Biochemist: Our target is an NYN domain-containing protein: MRDRSRALPREFRDRALHLVDIENLTGTGLPDPRAVQRARHALNGAVPVGAGDLVVVGSSHAAALAIFEGWGVARFVWRSGHDGADLALLGVLEEDVTTRFDHVVIASGDGIFAEAAARLGAGGCDVTVVAREGGISRRLWTAVQDVRLLRHPGAPGPAVARSAGGGFTTAA

The starting design is a 74-residue minibinder: PSIDFDDLKKLIKKVLEEIDSEEFQKMTKDEQLEVLSKNGKIQKYLEEQGFDKEDRKEVLEIILPFANYFIRKR

Backbone model:
């Protein structure tokens, strides 16, 4: 079992995996390219993307063109059907993430990610959840220590990130 | 399934090389999917890229809006 005190080799430290649930962040299954671009900007403001990071954007296949135009350099994952975007992103988390990244960013408020977030934390990764203000499930909120909330990602105008505590109990 | 956006660009280019743009734009969505599904060069290319038969259908559904978008742009 690997914990946070067992740091990765130096060339893998400070490397993050960003999992982006674009439909959740924008609040629509059919975001236009400008909404995608604004959501990317808001997310990157809350959690910057480093040079060695991997960004994976997931959606149903219907939004693929808008993501292509509005996001830029990324890996696109997809799955059709109900919860397709969530399932595609969960599939990425079944890879050997904790040996390649010391930080995982989950840009979604969906509770389906709660168990994966908890497992990643137990495996030694820091987990940050970024979600729409008012759009994070209680299960996900309680599964991580670092929650950041975006006001109106994808809408015109600045989005303001706010840090919120997770569900971990901390003793001073 | 997954694809890097650079690989998606290559696949879109292959699809556009294989279709007749004027004829394709006149088709319904279902007709467009059927044309792509029946094109032997597109199917061989998808197989060579490692997509299994279930994934090929989903990949073609993803490619279709891109093909139509780039036809409109010239």

How does it sit on the target?

Structural biologist: The structures and binding effects I describe, however plausible, are computed rather than measured. The binder's opening strand pairs with a target strand, P1 and I3 making backbone hydrogen bonds to target W78 and F76. From the binder's first helix, F5, L8 and K9 gather around target F68. Its fifth helix lays V59, I62, F66, Y69 and F70 across target W78 and the helical surface from H61 to E69.

Biochemist: What happens with the binder changes S2G, E58L and V59A together?

Structural biologist: They are predicted to be very harmful. Originally, S2 hydrogen-bonds to target R75 and touches V77, V59 rests on target W78, and E58 grazes target W78 and S80. The new design has no reliable placement, and the blame cannot be divided.

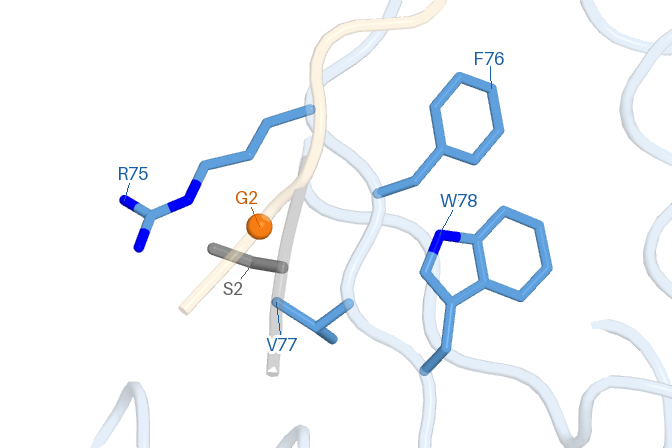
Binder S2G beside target R75, F76, V77 and W78, with the old side chain gray, the new residue orange and the target blue. Each close-up shows one of several predicted models, with close polar atoms joined by dashes; some don't hold up in repeat predictions, and the text doesn't count them.

Biochemist: What about I3P, F5W and K9E?

Structural biologist: That set is also predicted to be very harmful, leaving the pose uncertain. Proline lacks the backbone NH that I3 can offer target F76. Tryptophan might crowd F5's place among target I67, F68, A74 and F76, and glutamate replaces a lysine lying against target F68. Any of these could contribute.

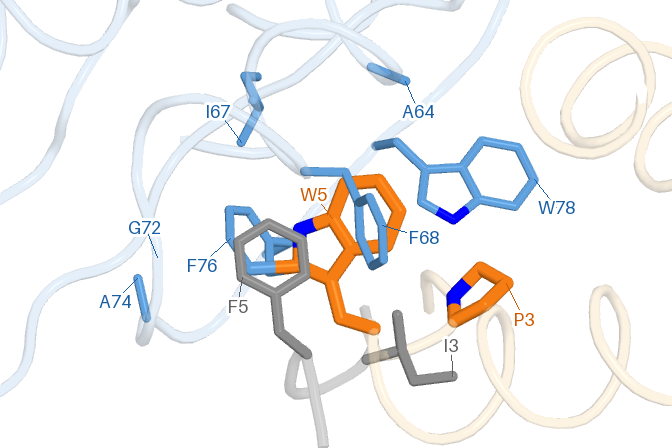
Binder F5W and I3P near target I67, F68, F76 and W78.

Biochemist: And L8V, I62S and F66Y?

Structural biologist: The prediction is very harmful, with no dependable pose. L8 normally meets target F68, I62 meets target H61 and W78, and F66 covers target A64, L65 and F68. Shrinking two side chains and adding polarity may spoil this largely nonpolar fit.

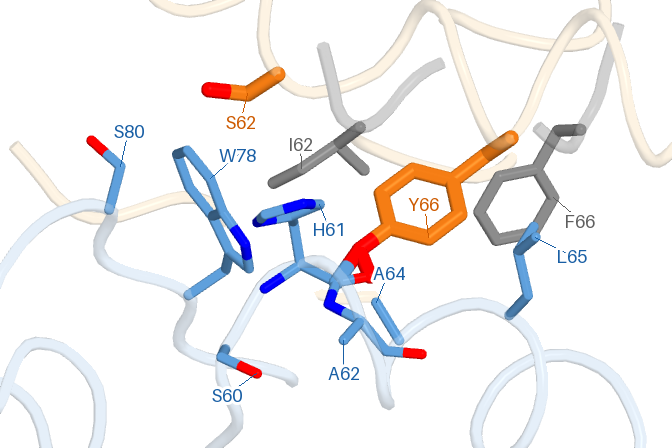
Binder F66Y and I62S near target H61, A64, L65 and W78.

Biochemist: How does S2D do alone?

Structural biologist: It is predicted to be harmful. Aspartate might seem a natural partner for target R75, but serine already hydrogen-bonds there, and the new pose is too uncertain to show a salt bridge replacing that bond.

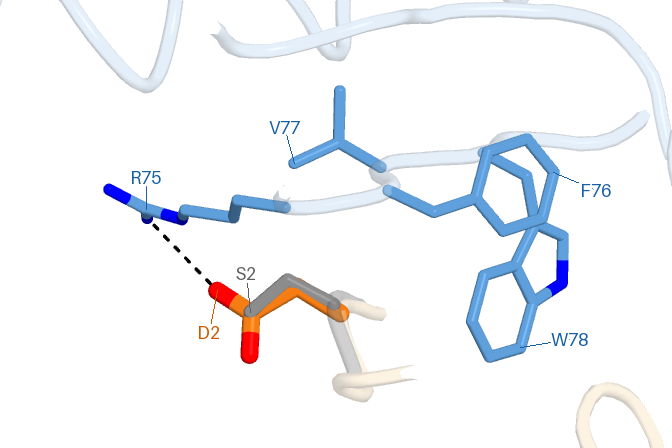
Binder S2D beside target R75, F76, V77 and W78.

Biochemist: What does P1G do?

Structural biologist: It is predicted to be harmless, with no real gain. Glycine keeps the backbone hydrogen bond to target W78 but gives up proline's packing there, and binder S2 stops packing against target R75. We keep the starting sequence as the working design.

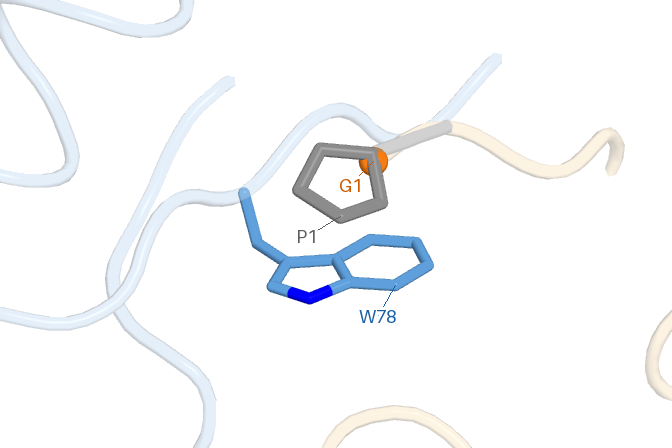
Binder P1G beside target W78.

Biochemist: And E61K?

Structural biologist: This change is predicted to be very helpful, and it enters the working design. The glutamate, in the fifth helix, has no steady target contact, whereas lysine lies against target H61. Its long, flexible chain may extend the interface, although the charge reversal could matter too.

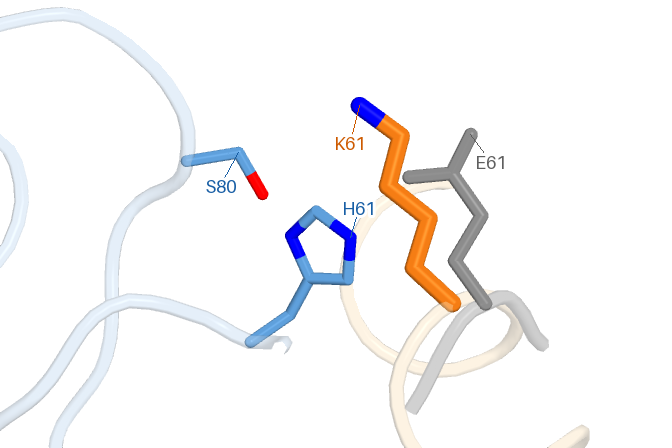
Binder E61K near target H61 and S80.

Biochemist: With K61 in place, what does P1G do?

Structural biologist: Now it is predicted to be very harmful. Again the backbone bond to target W78 survives while the ring's packing disappears. The contacts don't explain the different outcome, but a change tolerated in one design evidently need not be tolerated in another.

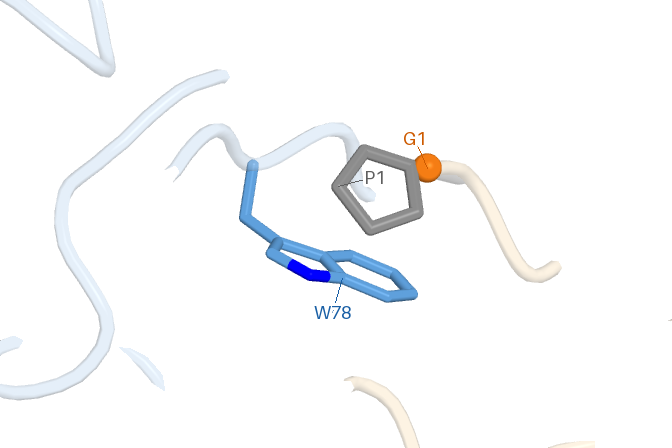
Binder P1G next to target W78.

Biochemist: What about S37G, in the third helix?

Structural biologist: It comes out as very harmful in the prediction. S37 has no lasting contact with the target, yet the design no longer docks convincingly. Glycine may loosen the helix, though that is only an inference.

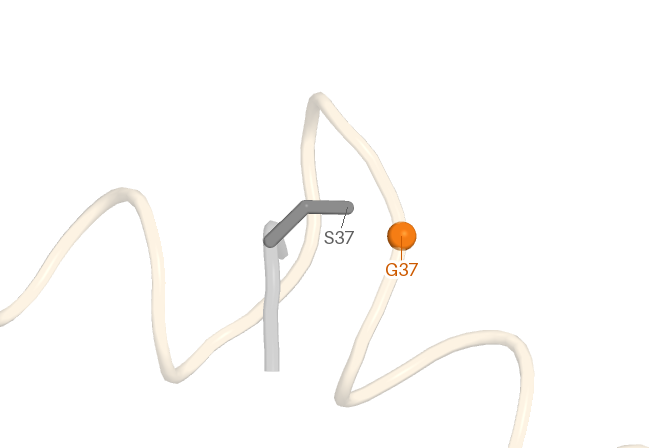
Binder S37G laid onto the earlier design's pose, with no target residue close enough to draw.

Biochemist: How does F70M fare?

Structural biologist: The swap is predicted to be very harmful. F70 leans on target F68, while methionine finds no steady partner, and binder S2 loses its packing against target R75. An aromatic ring may reach that surface better from here.

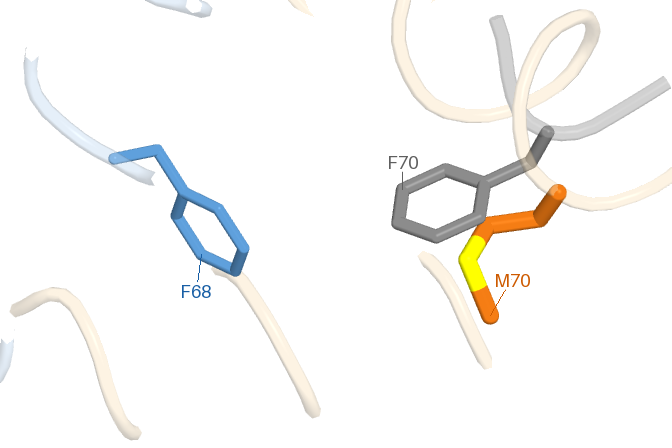
Binder F70M near target F68.

Biochemist: And K9G?

Structural biologist: That is predicted to be harmful. Lysine lies along target F68, which glycine only brushes, and binder F70 loses hold of the same ring. Lysine's hydrocarbon stem probably supplies packing, and glycine may also weaken the first helix.

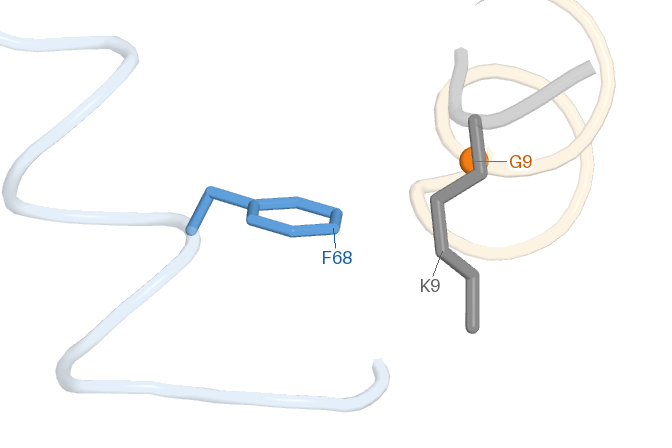
Binder K9G near target F68.

Biochemist: What about I3L, E58A and F66L?

Structural biologist: Together they are predicted to be very harmful, and no trustworthy pose emerges. In the working design, E58 packs against target W78 and hydrogen-bonds to both it and target S80. Alanine cannot make side-chain hydrogen bonds, while the leucines alter a strand residue touching target W78 and a helix residue touching target F68. Their separate effects are unresolved.

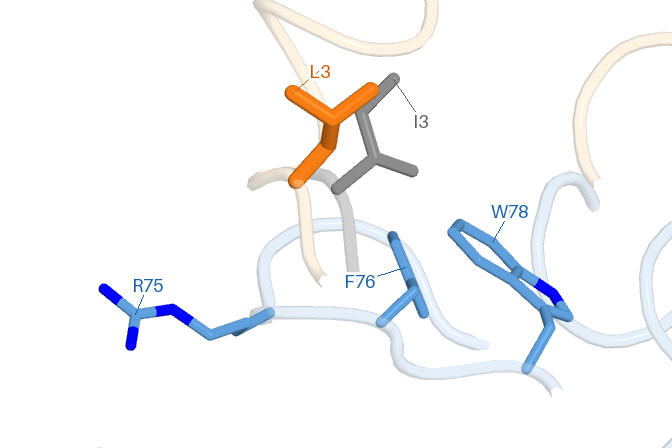
Binder I3L beside target R75, F76 and W78.

Biochemist: What does E54K do?

Structural biologist: It is predicted to be harmful. Neither residue at this fifth-helix position touches the target steadily, and binder L8 actually regains packing against target F68, so the contacts leave the result unexplained.

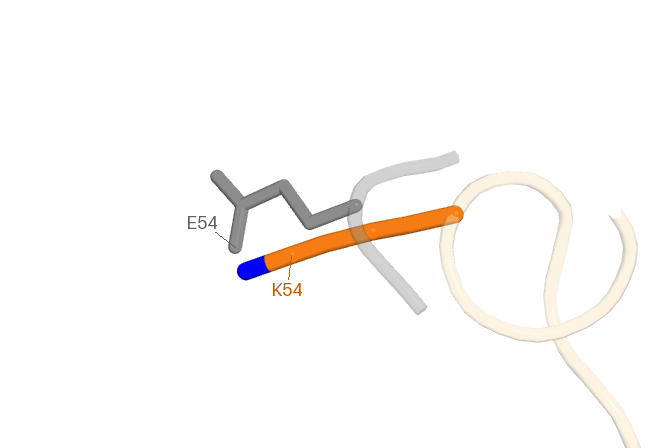
Binder E54K, with no target residue close enough to draw.

Biochemist: And F66Y by itself?

Structural biologist: Even alone, it is predicted to be very harmful. Tyrosine still touches target L65 and F68 and adds a hydrogen bond to the L65 backbone, but loses target A64. Binder F5 shifts from target I67 and A74 to G72 and V73, and binder S2 loses its hydrogen bond to target R75, although binder L8 gains target F68. Accommodating the hydroxyl seems to disturb the wider fit.

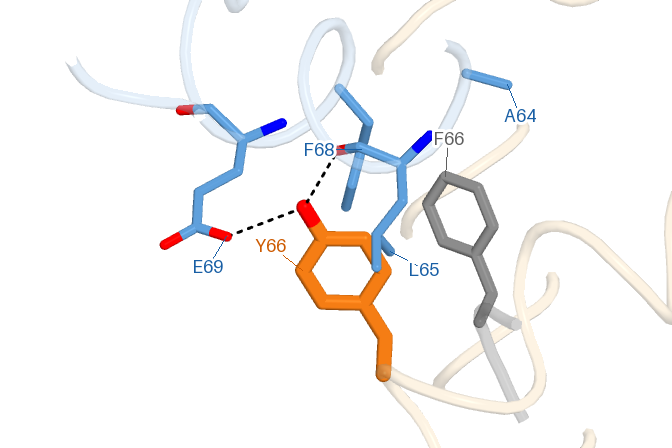
Binder F66Y among target A64, L65, F68 and E69.

Biochemist: How about F66M?

Structural biologist: Methionine is predicted to be harmless. It preserves the contacts with target A64, L65 and F68, while binder L8 and I12 settle against target F68, suggesting that position 66 can do without a ring. With no clear gain, the working design keeps F66.

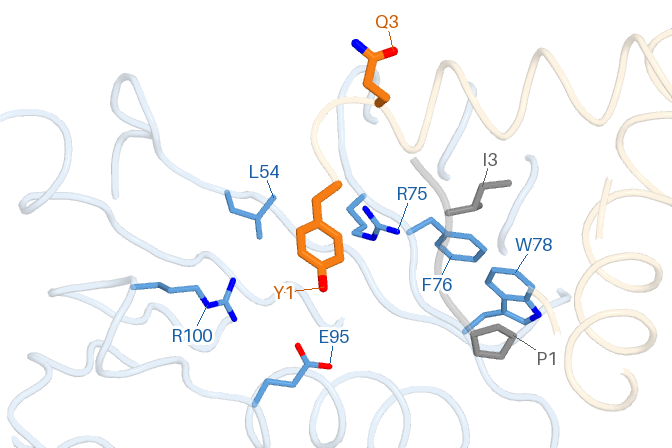
Binder P1Y and I3Q laid onto the earlier design's pose, near target R75, F76 and W78.

Biochemist: Taking the designs in order, P1Y, I3Q and K9M come between F66Y and F66M. How do they fare against the same working design?

Structural biologist: They are predicted to be very harmful, with no reliable placement. P1 and I3 both pack against target W78, and K9 against target F68. A bulky tyrosine and a polar glutamine may upset the strand pairing, but no change is isolated. Neither this design nor the F66M design that follows it is carried forward.

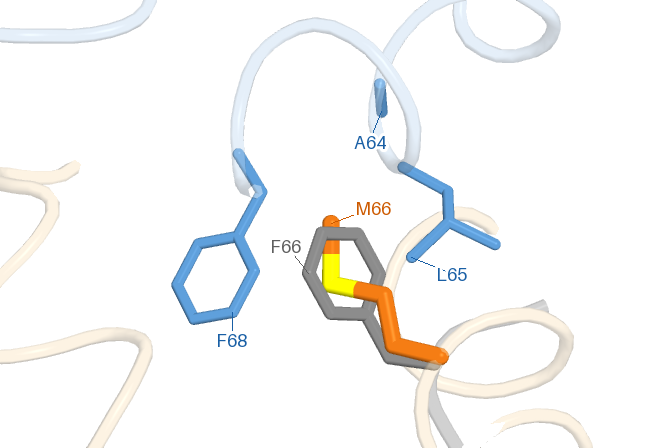
Binder F66M among target A64, L65 and F68.

Biochemist: What about F5M, T28S and F66I?

Structural biologist: The combination is predicted to be helpful and joins the working design. M5 keeps target I67, F68 and F76 and the backbone bond to target A74, though it no longer packs against A74. I66 holds target L65 and F68 but not A64, and binder loop position 28 has no steady contact either way. Binder L8 and I12 gain target F68, while binder Y69 loses its hydrogen bond to target E69. Smaller side chains may let the helices close around F68, but no single change can take the credit.

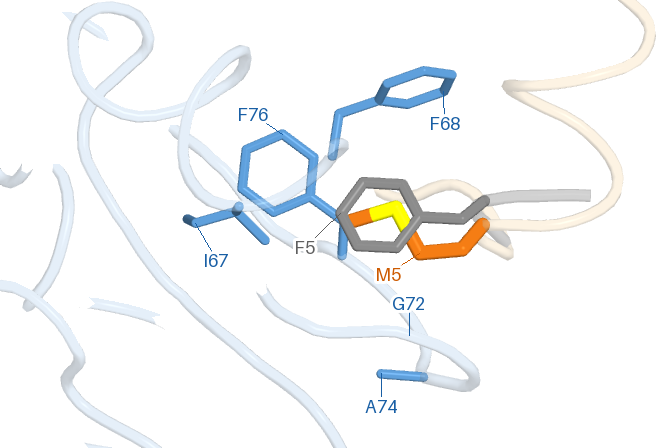
Binder F5M among target I67, F68, A74 and F76.

Biochemist: Which design is best overall?

Structural biologist: The one carrying F5M, T28S, E61K and F66I, which has a confidently modelled interface and is predicted to be far better than the start: PSIDMDDLKKLIKKVLEEIDSEEFQKMSKDEQLEVLSKNGKIQKYLEEQGFDKEDRKEVLKIILPIANYFIRKR

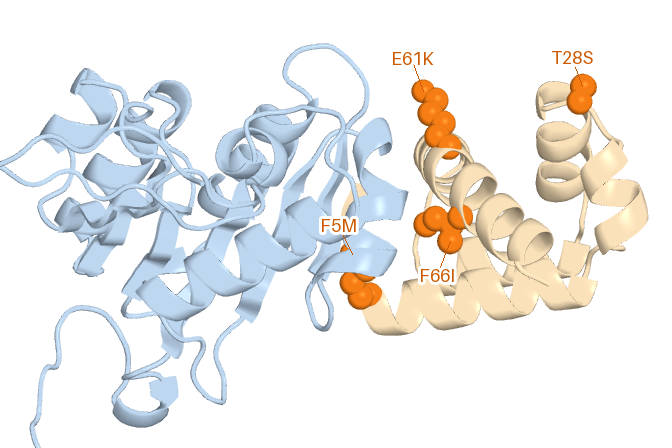
The whole final complex, target pale blue and binder pale orange, with side chains that differ from the start as orange spheres.

Biochemist: So what does this target want from a binder?

Structural biologist: The predictions favor a short strand paired with target F76 and W78, with proline at binder position 1, isoleucine at 3, and S2 and D4 offering target R75 a hydrogen bond and a salt bridge. They favor surrounding target F68 with the nonpolar surfaces of M5, L8, I12, I66, aromatic F70 and the stem of K9. Along the fifth helix, E58 bonds to target S80, V59 and I62 cover target W78, Y69 meets target L65 and E69, and K61, the clearest single gain, reaches target H61.

They disfavor aspartate at binder position 2, lysine at 54, tyrosine at 66, methionine at 70, and glycine at 9, at 37 or, once K61 is present, at 1. Every design replacing I3 also fares badly, though always alongside other changes.